The target is large ribosomal subunit protein mL53 from Hyloidea, possibly a single domain of it.

Target sequence: MAAAKGMNVVLKSVRSISVRLCPLRPNVQSTREFLEVINIKKIRTTNTNCKIDVDVRHDNSEPVVDILFGDGERLVIKSENVTCKEMLAKLSAVCSTKDQQAKEKK

Starting nanobody, numbered sequentially like the target: QVQLVESGGGLVQAGGSLRLSCVVSGSTISTNTMGWYRQAPGKQRELVAAIFSAGIPGYVDSVKGRFTISKDNAKKTVYLQMNSLKPEDTADYFCNLIQYGRGIRQVWGQGTQVTVSS

The predicted pose of the binder on its target:
């Protein structure tokens, strides 16, 4: 994805990312794009312990991106009407806040 | 013309393993989503696994931990490694290519039969 090439997402504070989608449902393109971006080597190496799990469905259910952070908080995105860029921006913002909080707490 | 040809099916005892292959001609697979479906006698065709354009796999719950989907973009081949096979895995297995263009287009293979005996 050309628009996501320059995205600098750091997954340090993320424990896991679970994605559920139906590959044949319309409106899953942004969720597929999100999966591609977070699996780019540059991003994956920011946290090699981050689990990425993909649950594929055939029941026409809505796509969901479920992000569990190391501090126990979760970010759940019903991604049907959310662009990949918006999802990455939100993830990056939350990660930056938590990384900064961890530095200040030391 | 896009064509998909499955192979690797056969008869295997429960607990055994099989590796299915799906060779694609007439298209690349690097930018498409590929899937494996299965259909048991008297049942509807059901999704088993998908592999997305960047090589990211996804599975249904019933096969997680036992099946692995993978691909080789250069060989235009998608694989399904099936381990710890159970009699309920007996089915005709179909490869599927999903093209996301001006709509969702699907191309199917002919299927390959997997029979798991007790």
């Amino acid at each position: 994805m050309a628009a996501a090439k320059g995205m600098n997402v750091v997954l340090k504070s993320v424990r896991s990312i679970s994605v559920r989608l139906c590959p044949l449902r319309p409106n899953v393109q942004s969720t597929r794009e999100f999966l591609e971006v977070i699996n780019i080597k540059k991003i994956r190496t920011t946290n090699t312990n981050c689990k990425i799990d993909v649950d594929v469905r055939h029941d026409n259910s809505e796509p969901v991106v479920d992000i569990l952070f190391g501090d126990g908080e979760r970010l759940v995105i019903k991604s049907e009407n959310v662009t990949c860029k918006e999802m990455l921006a939100k993830l990056s913002a939350v990660c930056s806040t938590k990384d900064q909080q961890a530095k200040e707490k030391k | 013309q896009v064509q998909l040809v499955e192979s690797g099916g056969g008869l295997v005892q429960a607990g055994g393993s099989l590796r299915l292959s799906c060779v694609v001609s007439g298209s690349t697979i690097s930018t498409n989503t590929m899937g494996w479906y299965r259909q048991a006698p008297g049942k509807q065709r059901e999704l088993v696994a998908a592999i997305f354009s960047a090589g990211i796999p996804g599975y249904v719950d019933s096969v997680k931990g036992r099946f692995t989907i993978s691909k080789d973009n250069a060989k235009k081949t998608v694989y399904l490694q099936m381990n710890s096979l159970k009699p309920e895995d007996t089915a005709d297995y179909f490869c599927n290519l999903i093209q996301y263009g001006r709509g969702i287009r699907q191309v199917w293979g002919q299927g390959t039969q997997v029979t798991v005996s007790s």

All structures and binding outcomes here come from computation, not experiment.

Binder Ala54 in CDR2 touches target Glu36, while Tyr100 in CDR3 rests against target Arg32 and hydrogen-bonds to the Pro23 backbone. What does Ala54→Ile + Tyr100→Trp do?

Result: The mutant is predicted to bind far worse than the starting baseline. No reliable binding mode emerges, and neither substitution can be blamed individually.

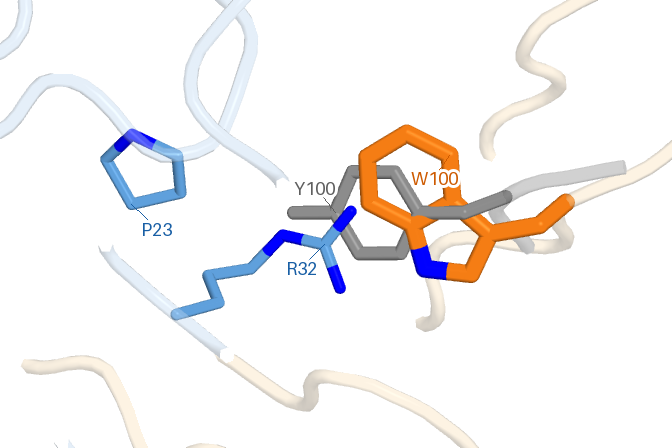
Tyr100→Trp overlaid on the baseline pose near target Pro23 and Arg32, with the old side chain gray, the new one orange and target residues blue. The close-ups each come from a single predicted structure, whose polar contacts are dashed; only those that persist from model to model count as bonds in the text.

What happens when Tyr100→Pro alone changes that contact with target Pro23 and Arg32?

Result: It ranks far lower, with no dependable placement. Proline lacks tyrosine's aromatic ring and hydroxyl, and may also distort the loop.

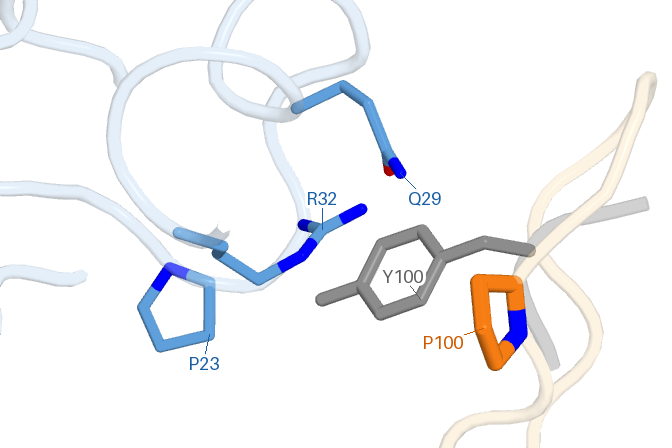
Tyr100→Pro near target Pro23, Gln29 and Arg32.

Binder Gly58 in CDR2 grazes target Val54 and Val56, while CDR3's Ile98 and Ile104 touch target Leu24. How does Gly58→Tyr + Ile98→Pro + Ile104→Asn fare?

Result: It is far inferior by the score, and its pose is uncertain. Crowding at position 58 or poorer hydrophobic cover for Leu24 could be responsible.

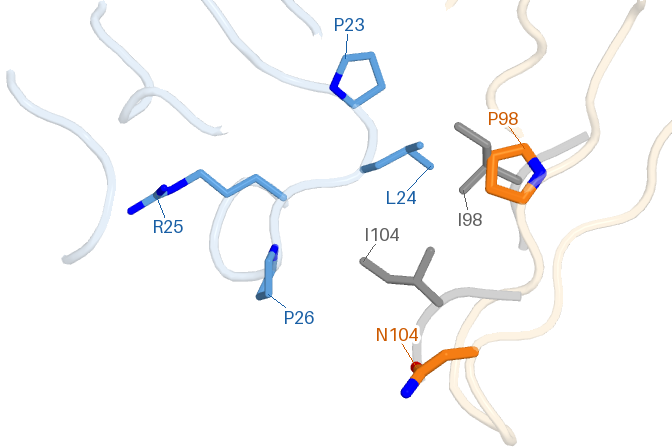
Ile104→Asn and Ile98→Pro overlaid on the baseline pose near target Pro23, Leu24, Arg25 and Pro26.

What does Ile104→Gly do by itself at target Leu24?

Result: It is predicted to weaken binding greatly. Glycine makes no lasting target contact, suggesting that hydrophobic bulk matters here.

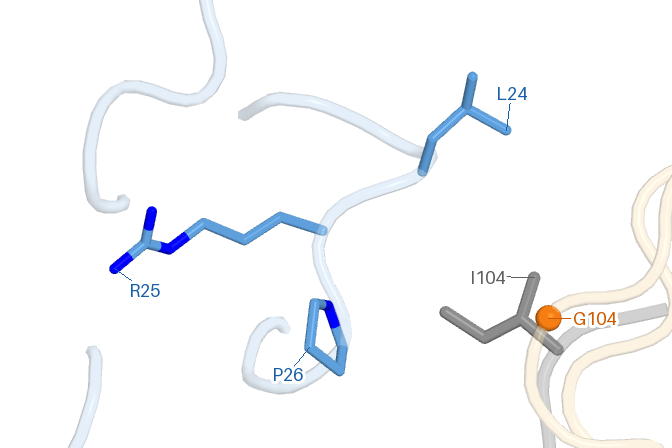
Ile104→Gly near target Leu24, Arg25 and Pro26.

Beside binder Gly58, Tyr59 forms backbone hydrogen bonds with the target strand at Val54 and Val56, which Gly58 grazes. What about Gly58→Asn + Tyr59→Glu?

Result: The mutant ranks far lower and cannot be placed reliably. Asparagine may crowd the strand, or glutamate may repel target Asp53 and Asp55.

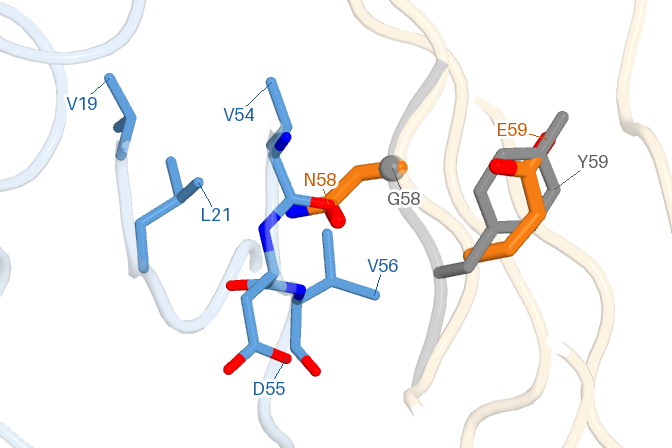
Tyr59→Glu and Gly58→Asn overlaid on the baseline pose near target Val19, Leu21, Val54, Asp55 and Val56.

Binder Ile98 lies against target Leu24. What is the effect of Ile98→Arg?

Result: Predicted binding is far worse, with no trustworthy pose. A charged side chain probably suits this hydrophobic contact poorly.

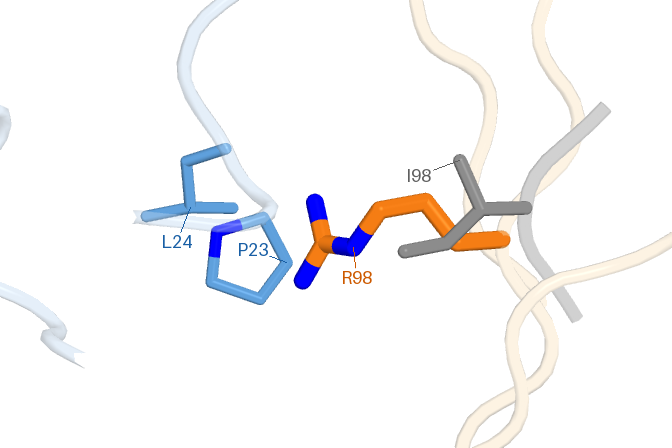
Ile98→Arg near target Pro23 and Leu24.

Binder Phe52 in CDR2 nestles among target Leu21, Pro23, Arg32, Leu35, Val54 and Val56, and Tyr100 meets Pro23 and Arg32. How does Phe52→Gln + Tyr100→Phe compare?

Result: It is far inferior by the score, and the model settles on no clear arrangement. Glutamine seems ill-suited to this largely nonpolar pocket, but losing the tyrosine hydroxyl could also contribute.

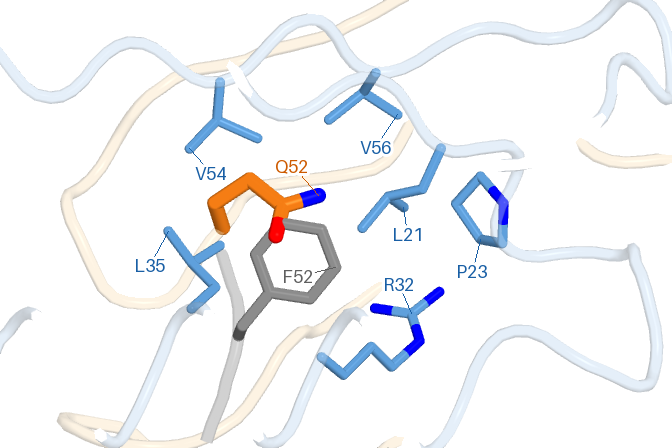
Phe52→Gln among target Leu21, Pro23, Arg32, Leu35, Val54 and Val56.

Binder Ala54 touches Glu36 on the target helix. What does Ala54→Leu do?

Result: It is predicted to strengthen binding and becomes the baseline. Leucine touches the same residue, perhaps covering more of its surface.

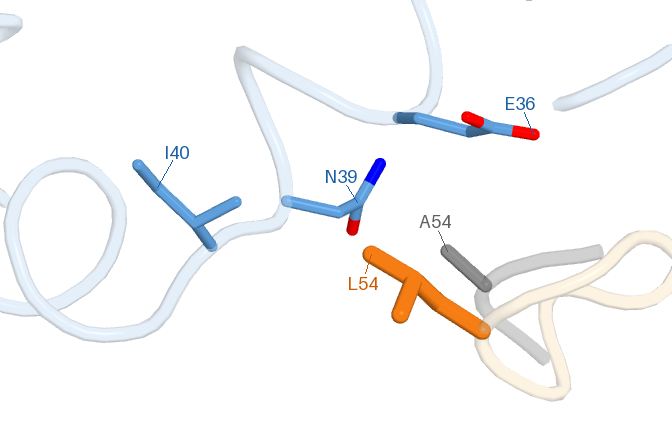
Ala54→Leu near target Glu36, Asn39 and Ile40.

Binder Ile56 in CDR2 contacts target Leu35 and Asn39, and Tyr59 pairs with the backbone of target Val54 and Val56. How does Ile56→Val + Tyr59→Arg fare?

Result: The mutant ranks lower than the Leu54 baseline. Those contacts persist and Arg59 adds a salt bridge to target Asp53, so they do not explain the decline.

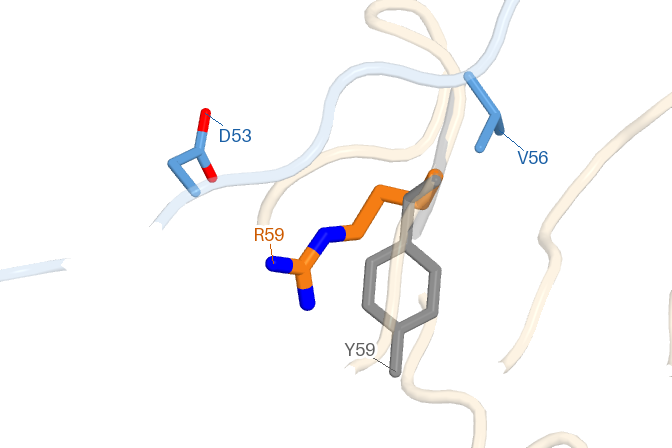
Tyr59→Arg near target Asp53 and Val56.

What does Tyr59→Arg do alone at that strand pairing?

Result: It is also inferior by the score. The backbone bonds remain and the Asp53 salt bridge forms again, so an added charge pair does not guarantee a gain.

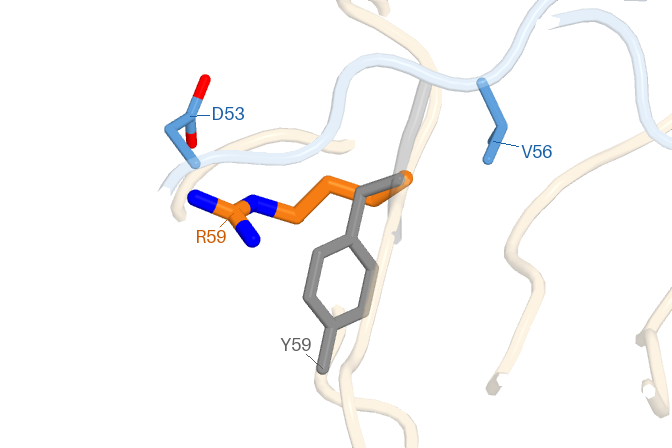
Tyr59→Arg alone near target Asp53 and Val56.

Binder Leu54 touches target Glu36, Tyr59 pairs with the target strand, and CDR3's Gln99 has no stable target contact. What about Leu54→Gly + Tyr59→Arg + Gln99→Arg?

Result: This mutant is predicted to bind better, and all three substitutions enter the baseline. The Gly54 backbone hydrogen-bonds to target Asn39. Arg59 keeps the strand pairing, bridges to Asp53 and adds a bond to the target Val54 backbone, while Arg99 makes no lasting contact. Binder Ile56 reaches target Ile52, and binder Asp61 no longer sits near the like-charged target Asp55. Since Arg59 alone ranked lower, its neighbours probably matter, with glycine perhaps letting CDR2 settle differently.

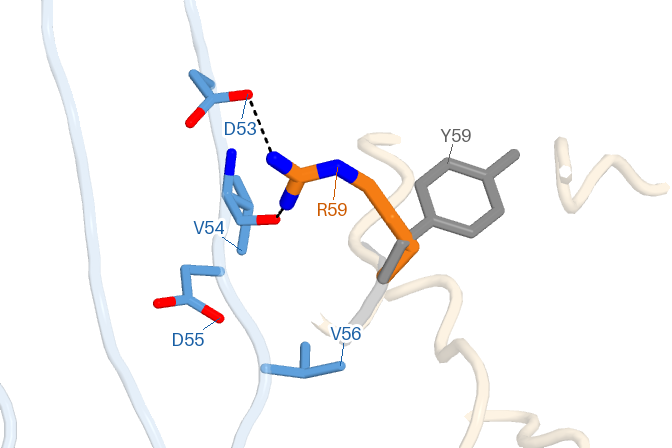
Tyr59→Arg near target Asp53, Val54, Asp55 and Val56.

In CDR3, Ile104 now touches target Leu24 and Arg25, and Gln106 touches Leu24. What does Ile104→Asp + Gln106→Val do?

Result: It is predicted to weaken binding. Val106 still meets Leu24, but Asp104 disengages. Binder Tyr37 and Ala50 gain contacts, while the Gly54 bond, the extra Arg59 bond and the contact with target Ile52 disappear. As with Gly104, lost hydrophobic bulk is a plausible cause.

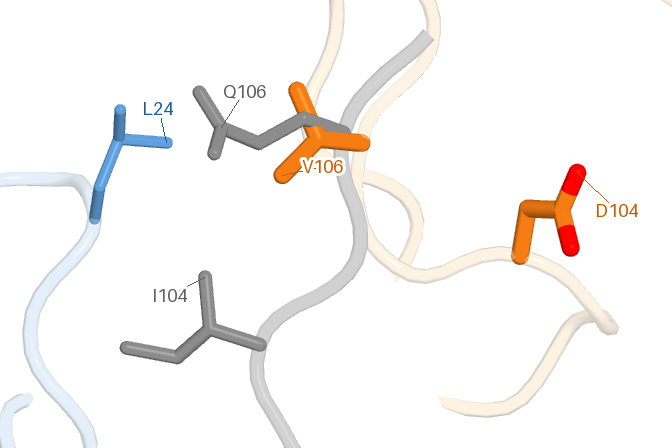
Ile104→Asp and Gln106→Val near target Leu24, with the previous binder overlaid on the new pose.

Binder Ile56 touches target Leu35, Asn39 and Ile52, while CDR3's Arg105 has no persistent target contact. How does Ile56→Val + Arg105→Ser compare?

Result: The mutant is superior by the score and becomes the baseline. Val56 retains Leu35 and Asn39 but loses Ile52, and Ser105 remains unengaged. The contacts do not account for the gain, and neither substitution is tested alone.

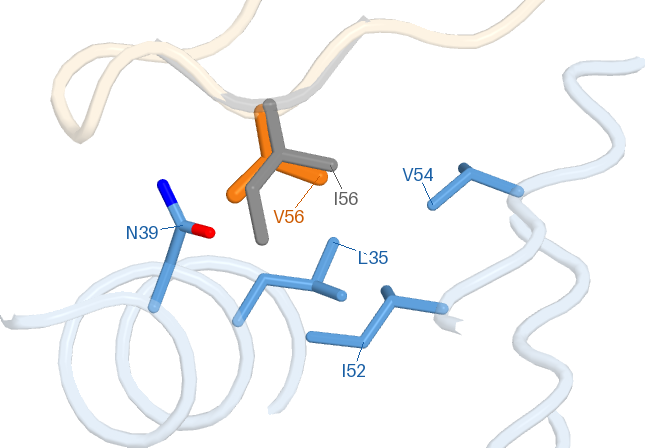
Ile56→Val near target Leu35, Asn39, Ile52 and Val54.

Binder Gly54 bonds to target Asn39, and Arg59 to target Asp53, Val54 and Val56. What follows from Gly54→Ala + Arg59→Tyr?

Result: It ranks far lower. The binder shifts, leaving Ala54 only brushing target Asn81, and Tyr59 brushing target Arg74, Leu75 and Val76. Binder Phe52 loses Pro23 and Leu35, and binder Val56 loses Leu35. The replaced pair may help hold CDR2 in position.

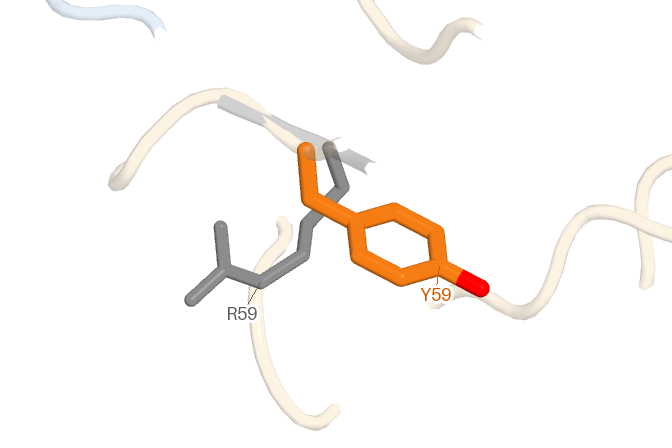
Arg59→Tyr with the previous binder overlaid on the new pose and no target residue close enough to draw.

Binder Gly55 in CDR2 lightly contacts target Asn39, and Arg59 holds the target strand. What does Gly55→Arg + Arg59→Phe do?

Result: The mutant is predicted to bind far worse, without a convincing pose. Phenylalanine cannot form the salt bridge, and arginine may strain the loop at position 55.

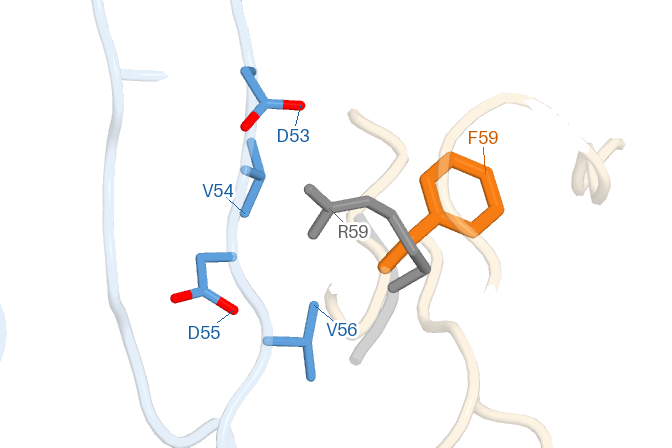
Arg59→Phe near target Asp53, Val54, Asp55 and Val56.

Binder Gly54 bonds to target Asn39, Arg59 holds the strand, and Gln106 touches target Leu24. How does Gly54→Ala + Arg59→Tyr + Gln106→Ala fare?

Result: By the score, it is far inferior. Ala54 touches target Glu36, Tyr59 keeps only the backbone pairing, and Ala106 hardly reaches Leu24. Binder Tyr37 and Ile98 gain contacts, but binder Val56 loses Leu35 and Asp61 again approaches target Asp55. Lost polar bonds and renewed repulsion may both contribute.

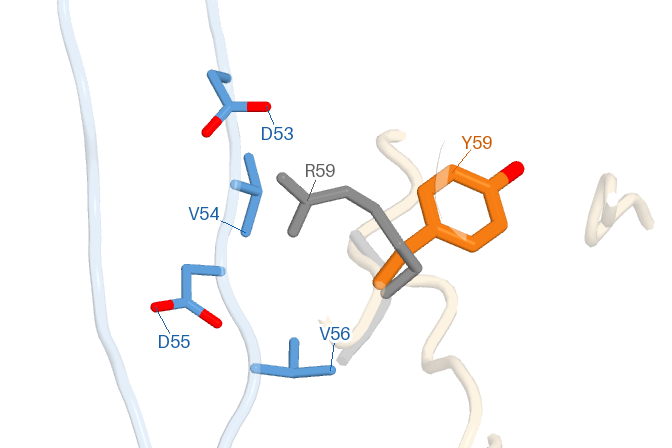
Arg59→Tyr near target Asp53, Val54, Asp55 and Val56.

Binder Val56 touches target Leu35 and Asn39, Arg59 holds the strand, and Ile104 meets target Leu24. What about Val56→Ile + Arg59→Tyr + Ile104→Ala?

Result: It ranks far lower. Ile56 keeps both contacts, but Tyr59 retains only the backbone pairing and Ala104 just skims Leu24. The Gly54 bond disappears, Phe52 trades target Leu35 for Val54, and Asp61 nears target Asp55. Losing the salt bridge and shrinking position 104 are both plausible causes.

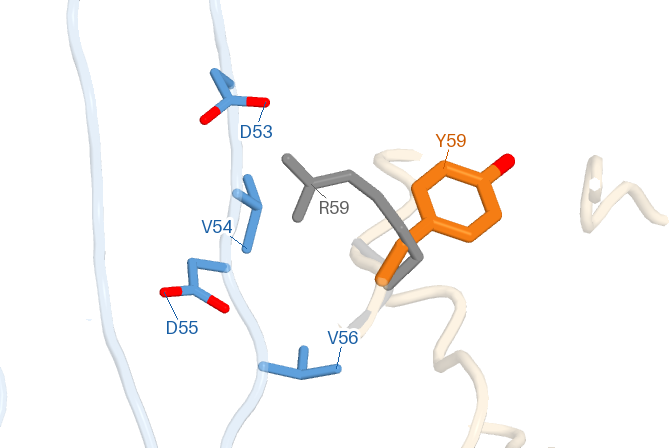
Arg59→Tyr beside target Asp53, Val54, Asp55 and Val56.

The best design carries Ala54→Gly + Ile56→Val + Tyr59→Arg + Gln99→Arg + Arg105→Ser. It is predicted to bind far better than the start, with a confidently modelled interface.

Final sequence: QVQLVESGGGLVQAGGSLRLSCVVSGSTISTNTMGWYRQAPGKQRELVAAIFSGGVPGRVDSVKGRFTISKDNAKKTVYLQMNSLKPEDTADYFCNLIRYGRGISQVWGQGTQVTVSS

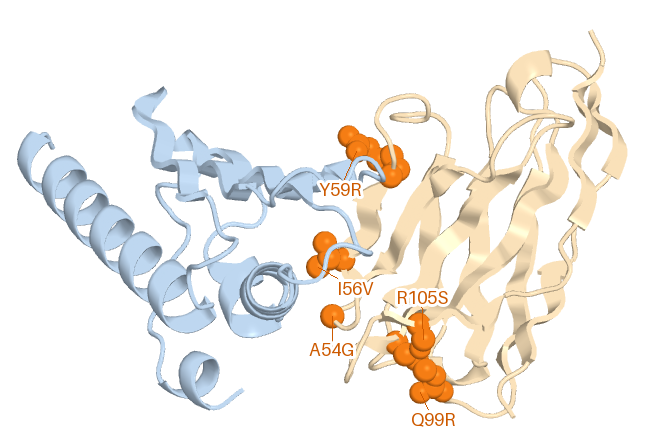
The final complex, with the target pale blue, the binder pale orange and side chains that differ from the start as orange spheres.

The predictions favor a hydrophobic center bordered by polar bonds. Aromatic binder Phe52 fills the pocket around target Leu21, Pro23 and Leu35, while framework Leu47 and Val60 cover target Val56. In CDR3, keep Tyr100 against target Pro23 and Arg32, and bulky nonpolar Ile98 and Ile104, alongside Gln106, around target Leu24.

Along the target helix, the favored CDR2 has Ser53 bonding to Glu36, the Gly54 backbone bonding to Asn39, and nonpolar Val56 against Leu35. Binder Arg59 pairs with the target strand and bridges to Asp53, but is favored only in combination, in designs that also carry Gly54 and Arg99.

The predictions argue against charge at binder position 98, a small side chain at 104 and proline at 100. Polar replacement of Phe52, acid at 104 or 59, and enlargement of Gly55 or Gly58 also look unfavorable, though these are tested only alongside other substitutions.